Q: The site on this MutT/NUDIX family protein features a phenylalanine in a loop. How does the 71-residue minibinder meet it?

Target: MTVPRVGCGAAILREGKLLLVQRRRNPEAHHWGLPGGKVDPFETVPAAVAREIQEEIGLSITPQTLLCVVDQIDQAQGQHWVAPVYLVEEWRGEPTVQEPEALAAVGWFALDALPAPLTEATQQALRALAERRACLQNQRQKG

Starting binder: HRVPTPEDEEEDRRFLEEAWEDYAELLVAILQEVQANGNSAATRERAAQAIQDLDDAQLARVRDYFRRKYR

Structure prediction before any mutation:
């Protein structure tokens, strides 16, 4: 199978706090990262994001805003993943670990007090989020 | 309106596999273009629209295949 691998993820924000999950599985076991997973065949990309978030942490979301695209490299398996990440500021439910074999924890973290270590993909998404927030601040000052 | 045979099911599986491979290739191309253009807001908005168009096209492709074959 030569099909490229496609992931997906969500940056879920509540009053300046980011929802992160702690991974149990390789690659990046024990790292904190954005929740997400694989895009399944014949599933729209936003539907895949919504499904993965519901499955992993029990939240209902409607992803609309593309925040960034991140890379995820699994050198041990020789794989390169590319993943759209959606910014989500509205959801329903309370986050809980729904897949304890895959995830050790879930939590809300202030952007200036993030846990360590973070997945590489999550660090990429944080740079995009910081750029977006800086851009919005500049627009209000110039307005 | 015909009933699938085992040969039909194998053919359908091969079609779906090919459709998914084509889709995934195009989706990766859209995503890589966002990265190549520095993740700007305008580029991300165009990409979000392109993803929606691609998703709509993929669902239509699959729907049309089954409607023609099993009508």
């Amino acid at each position: 199978m030569t099909v490229p691998r496609v992931g997906c993820g969500a940056a879920i924000l509540r009053e300046g706090k980011l929802l992160l999950v702690q991974r149990r599985r390789n690659p990046e076991a024990h790292h904190w990262g954005l929740p997400g997973g694989k895009v399944d065949p014949f599933e729209t990309v936003p539907a895949a994001v919504a499904r993965e978030i519901q499955e992993e942490i029990g939240l209902s979301i409607t992803p609309q805003t593309l925040l960034c695209v991140v890379d995820q490299i699994d050198q041990a398996q020789g794989q390169h993943w590319v993943a759209p990440v959606y910014l989500v500021e509205e959801w329903r439910g309370e986050p809980t670990v729904q897949e304890p074999e895959a995830l050790a924890a879930v939590g809300w973290f202030a952007l200036d007090a993030l846990p360590a270590p973070l997945t590489e993909a999550t660090q990429q998404a944080l740079r995009a989020l910081a750029e977006r927030r800086a851009c919005l601040q500049n627009q209000r000052q110039k307005g | 309106h015909r009933v699938p045979t085992p040969e039909d099911e194998e053919e359908d599986r091969r079609f779906l596999e090919e459709a998914w491979e084509d889709y995934a290739e195009l989706l990766v191309a859209i995503l890589q273009e966002v990265q190549a253009n520095g993740n700007s807001a305008a580029t991300r908005e165009r990409a979000a629209q392109a993803i929606q168009d691609l998703d709509d096209a993929q669902l239509a492709r699959v729907r049309d295949y089954f409607r023609r074959k099993y009508r």

A: That is target Phe42, and binder Leu16, Trp20, Gln58 and Val62 gather around it from two helices. Further along, the binder's first helix lies across a hydrophobic patch on the target's strands, formed by Val69, Val82 and Pro84. All structures and changes in binding here are computed predictions, with nothing measured at the bench.

Q: With that design as the baseline, what do the binder substitutions Glu25→His and Asp55→Tyr do?

A: Glu25 grazes target Pro4, while Asp55 rests on target Thr44 and hydrogen-bonds to the backbone of Val45. The variant is a poorer predicted binder, with no reliable placement on the target. Tyrosine may be too bulky there, though the two effects cannot be separated.

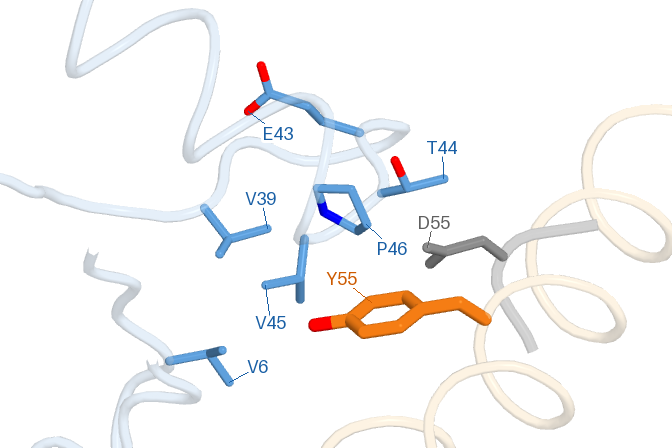
Binder Asp55→Tyr near target Thr44, Val45 and Pro46, with the old side chain gray, the new one orange and target residues blue. These views use one predicted model apiece and draw its polar contacts as dashes; only those that persist from model to model count as bonds in the text.

Q: What about Asn39→Gln, in the loop between the binder's helices?

A: Asn39 brushes target Leu67 and Cys68. Predicted binding is about the same, so the baseline stays. The glutamine finds no lasting partner, and binder Arg44 loses both its packing against target Leu67 and its proximity to the like-charged Arg132.

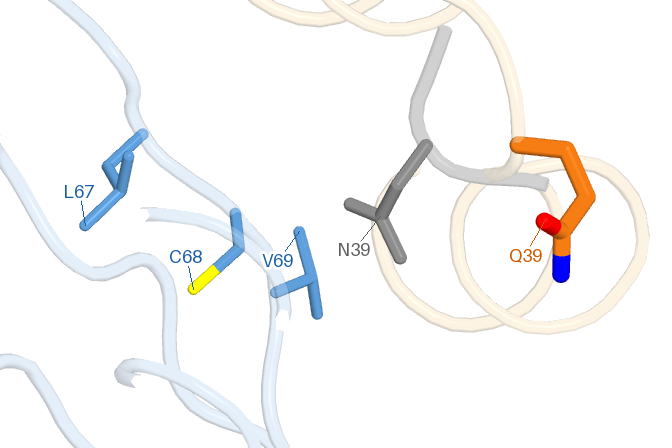
Binder Asn39→Gln beside target Leu67, Cys68 and Val69.

Q: And Val28→Leu with Leu31→Ile?

A: Both sit in the first helix, Val28 against target Pro4 and Leu31 on the hydrophobic patch. This variant is expected to be a weaker binder. Its position is uncertain, but since both substitutions keep the hydrophobic character, shape probably matters at one site or both.

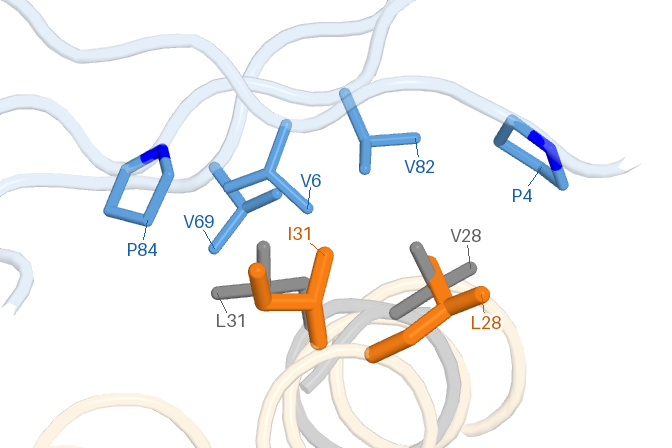
Binder Val28→Leu and Leu31→Ile with target Pro4, Val69, Val82 and Pro84.

Q: How do Val3→His, Gln35→Leu and Ala48→Lys fare together?

A: Binder Val3, in a loop, has no regular partner. Gln35 touches target Val69 and hydrogen-bonds to Asp71, and Ala48 just reaches target Leu66. The result is a poorer predicted binder. No dependable complex emerges, so contacts cannot show which substitution is responsible.

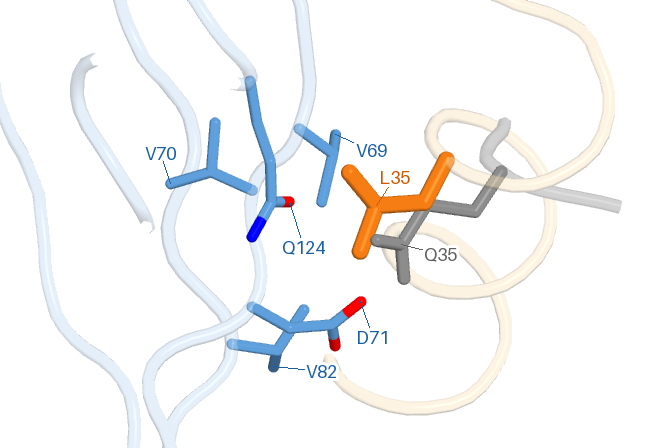
Binder Gln35→Leu, overlaid on the earlier pose, near target Val69 and Asp71.

Q: What if Gln35→Leu is paired with Trp20→Tyr?

A: Gln35 has those same partners, and Trp20 lies against the target loop from Val39 to Phe42. This is a far better predicted binder and becomes the baseline. Tyr20 keeps target Pro41 and Phe42 and hydrogen-bonds to the backbone of Val39, while Leu35 lies along target Val69, Val70 and Asp71. Either the new bond or the extra nonpolar packing could account for the gain.

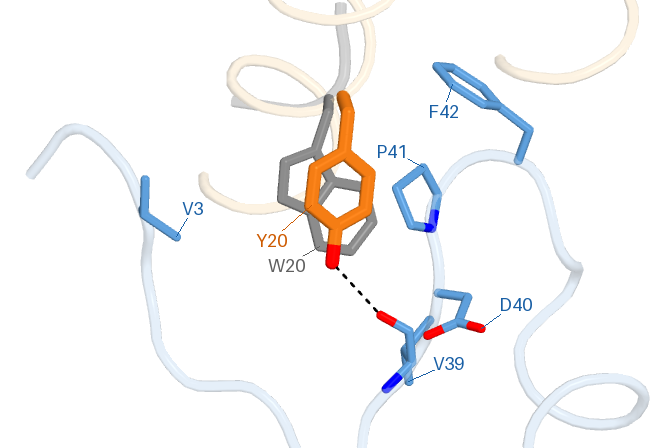
Binder Trp20→Tyr at target Val39, Asp40, Pro41 and Phe42.

Q: From there, what does Leu35→Tyr do?

A: It replaces the leucine lying along target Val69 to Asp71, and the variant is expected to be a much weaker binder. It has no trustworthy pose; perhaps the strand leaves too little room for a ring.

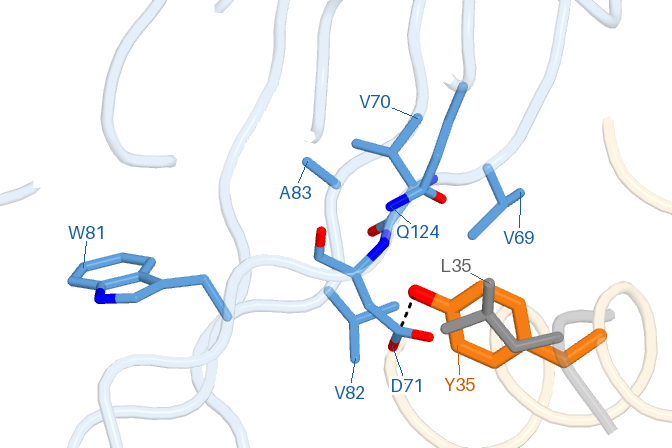
Binder Leu35→Tyr near target Val69, Asp71 and Val82.

Q: And Asp55→Ser?

A: Asp55, in the second helix, still meets target Thr44 and the Val45 backbone. Serine makes a poorer predicted binder. It keeps the Thr44 contact but loses the hydrogen bond, a plausible cost in this setting, even though binder Tyr20 picks up target Asp40.

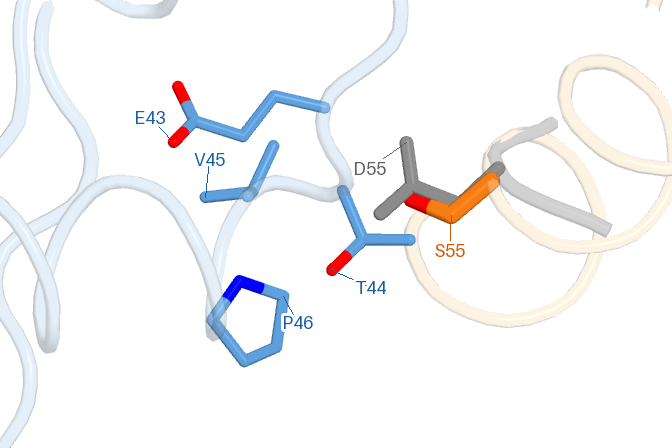
Binder Asp55→Ser beside target Thr44 and Val45.

Q: How does Asp55→Gln compare with the baseline?

A: The same Thr44 and Val45 contacts on the target are at stake, and this is a far poorer predicted binder. No clear binding mode appears. The longer side chain may fit badly so close to the target's backbone.

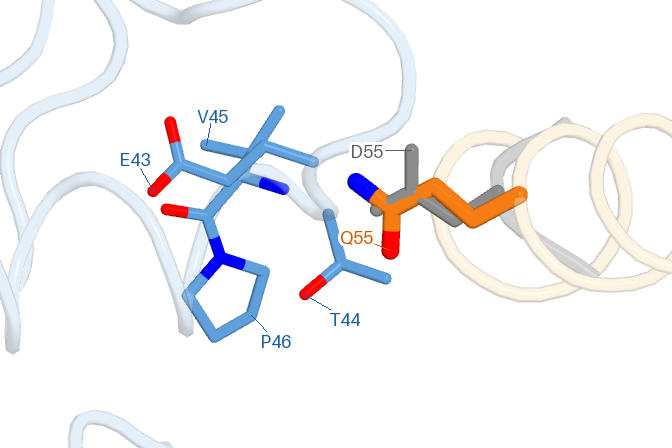
Binder Asp55→Gln with target Glu43 through Pro46.

Q: What comes of Leu31→Val, Ala47→Arg and Asp55→Ala?

A: Leu31 covers the hydrophobic patch, Ala47 skims target Leu66, and Asp55 bonds to target Val45. The combination is expected to be a much weaker binder and cannot be placed reliably. Valine has less reach and alanine cannot make the side-chain bond, but the arginine could also contribute.

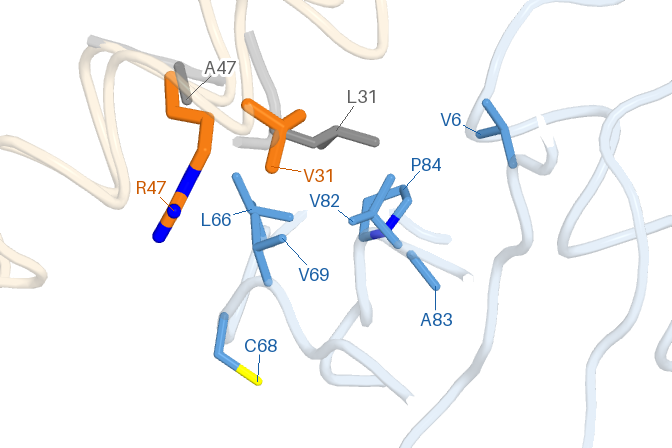
Binder Leu31→Val and Ala47→Arg, overlaid on the earlier pose, with target Leu66, Val69, Val82 and Pro84.

Q: And Ala24→Phe with Leu31→Ile?

A: Ala24 lightly touches target Val6, two helical turns from Leu31 on the patch. This is a far poorer predicted binder, with no settled pose. Crowding by the ring, the altered branching at position 31, or both may be responsible.

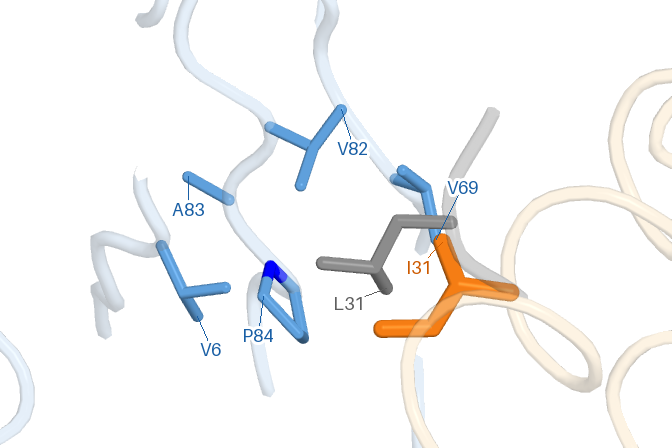
Binder Leu31→Ile among target Val6, Val69, Val82 and Pro84.

Q: What about Ala47→Glu and Asp55→Gly?

A: Ala47 is at the edge of target Leu66, and Asp55 engages target Thr44 and Val45. The variant is expected to be a weaker binder. Glu47 makes no consistent contact and Gly55 only grazes Thr44, although binder Tyr23 gains a hydrogen bond to the backbone of target Glu43. Glycine probably costs both contact and helix stability.

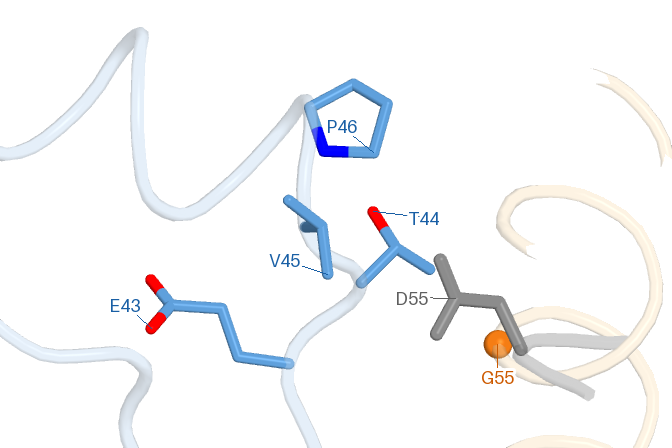
Binder Asp55→Gly near target Glu43, Thr44 and Val45.

Q: How do Leu16→Trp, Ala24→Ile and Leu31→Val turn out?

A: The original residues meet target Phe42, the edge of Val6 and the hydrophobic patch, respectively. Together the substitutions give a far poorer predicted binder. Without a credible pose, the contacts offer no explanation.

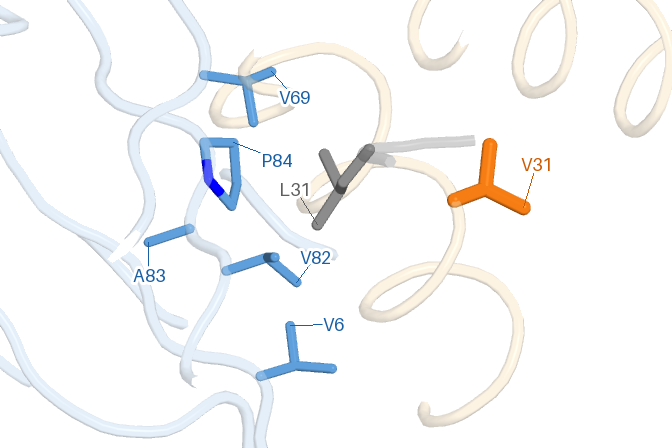
Binder Leu31→Val, overlaid on the earlier pose, with target Val69, Val82 and Pro84.

Q: What does Ala19→Phe do?

A: Ala19, in the first helix, only just reaches target Phe42. Predicted binding is essentially unchanged, and alanine stays. The new ring does rest against Phe42, so an added contact need not bring a gain.

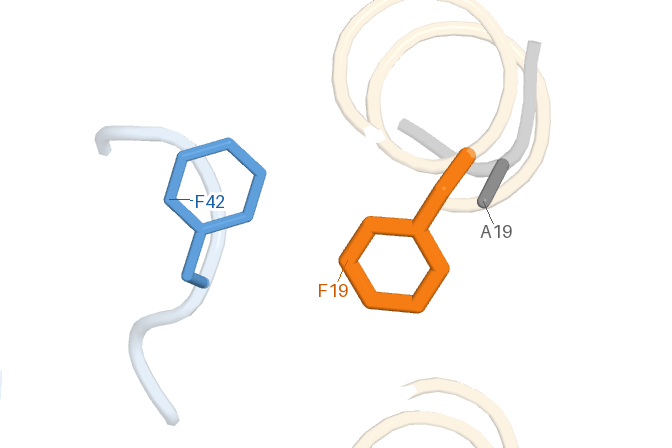
Binder Ala19→Phe beside target Phe42.

Q: And Arg44→Tyr?

A: In the baseline, this second-helix arginine hydrogen-bonds to the backbone of target Leu67. The variant is expected to be a much weaker binder. Its placement is unreliable, and tyrosine presumably cannot reproduce the bond made by the long, flexible arginine.

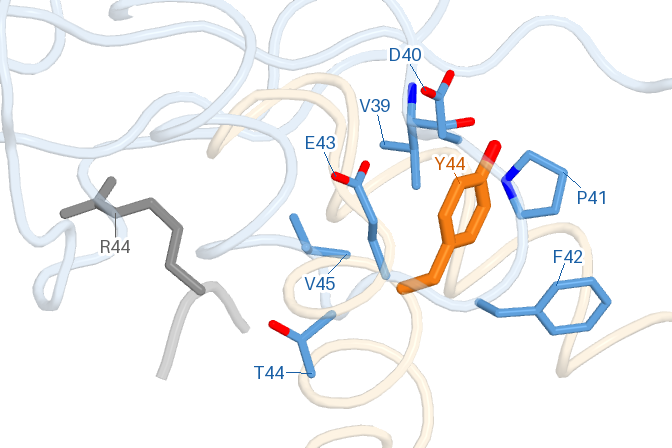
Binder Arg44→Tyr, overlaid on the earlier pose, with target Val39 through Val45 drawn.

Q: What happens with Leu31→Ser?

A: Leu31 spans target Val69, Val82 and Pro84. Serine gives a far poorer predicted binder. It still touches both valines but loses Pro84, which binder Ile51 now meets. This substitution isolates position 31 and suggests that a small polar group covers the patch inadequately.

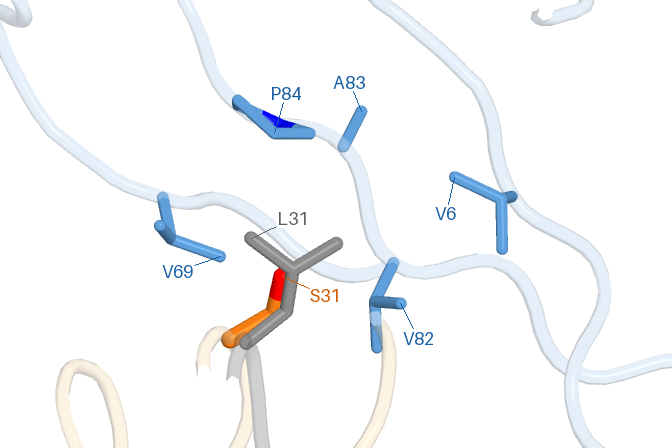
Binder Leu31→Ser facing target Val69, Val82 and Pro84.

Q: What about Tyr20→Trp, Asp55→Ser and Gln58→Tyr together?

A: Tyr20 bonds to target Val39 and touches Pro41 and Phe42, Asp55 engages target Thr44 and Val45, and Gln58 leans on target Phe42. The variant is expected to be a stronger binder and becomes the baseline.

Trp20 now meets target Pro41, Phe42 and Glu43, Ser55 touches target Thr44 and Pro46, and Tyr58 bridges target Phe42 and Thr44. Binder Glu17 reaches Phe42 as binder Val62 leaves it, and binder Tyr23 settles on Thr44 and takes over the bond to the Val45 backbone. That handover may explain why serine is acceptable here despite its cost alone, but no single substitution can take the credit.

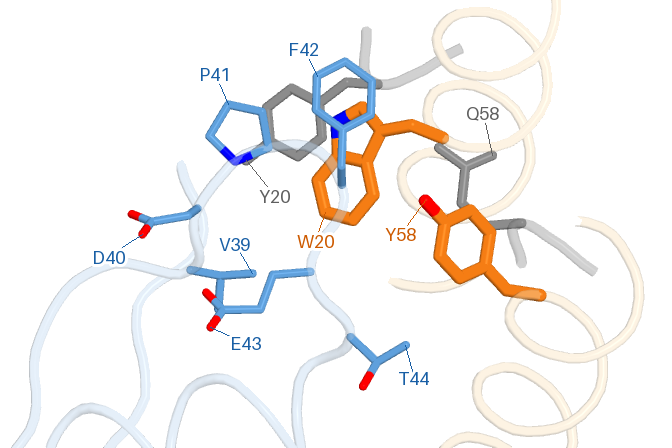
Binder Tyr20→Trp and Gln58→Tyr around target Pro41, Phe42, Glu43 and Thr44.

Q: What does Asn39→Gln do on this baseline?

A: Here binder Asn39 has only a glancing contact with target Glu131. The variant is a better predicted binder and is carried forward. Gln39 rests on target Cys68 and hydrogen-bonds to the backbone of Val69. The same substitution is neutral in the starting design, so the intervening changes may position the loop where the extra length is useful.

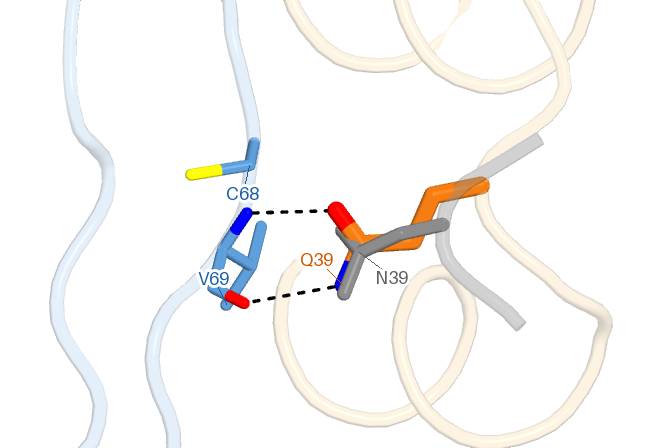
Binder Asn39→Gln beside target Cys68 and Val69.

Q: And Leu35→Gln?

A: Leu35 lies against target Val69 and Asp71. Restoring glutamine gives a far poorer predicted binder, so leucine stays. Gln35 touches the same residues without its original hydrogen bond, and binder Trp20 loses a contact with target Asp40. The likely lesson is that this spot prefers a nonpolar side chain.

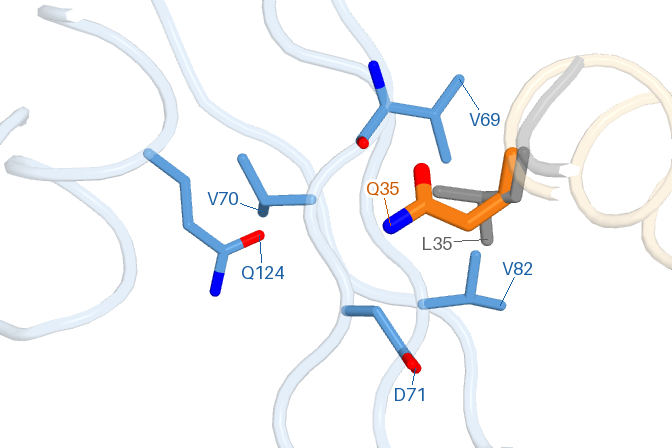
Binder Leu35→Gln with target Val69, Val70 and Asp71.

Q: Which design is best overall?

A: The one carrying Gln35→Leu, Asn39→Gln, Asp55→Ser and Gln58→Tyr, with tryptophan back at position 20. It is a far better predicted binder than the start, and its interface is modelled with confidence.

Its sequence: HRVPTPEDEEEDRRFLEEAWEDYAELLVAILQEVLANGQSAATRERAAQAIQDLSDAYLARVRDYFRRKYR

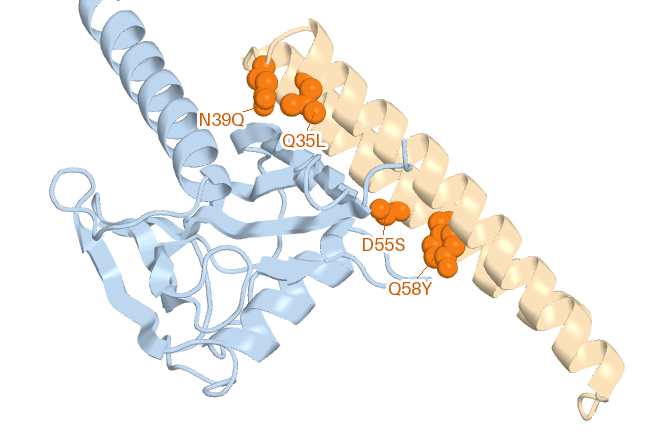
The final complex, with the target pale blue, the binder pale orange and side chains that differ from the start as orange spheres.

Q: So what does this target want from a binder?

A: On the target's strands around Val69, the predictions favor leucines at binder positions 31 and 35. Beside them, they favor long polar side chains that reach the target's backbone, with binder Gln39 bonding to Val69 and binder Arg44 to Leu67. Around the target's Phe42 loop, they favor the binder aromatics Trp20, Tyr23 and Tyr58 as a set, alongside a small Ser55. Every baseline keeps a hydrogen bond to the backbone of target Val45, from either binder Asp55 or Tyr23.

The predictions argue against serine at binder position 31, tyrosine or glutamine at 35, tyrosine at 44 and glutamine at 55. Isoleucine or valine at 31 and bulk at 24 are also suspect, though they appear only in combinations. Context matters too, since a substitution that is neutral or harmful on one baseline can belong to a better predicted binder once other positions change.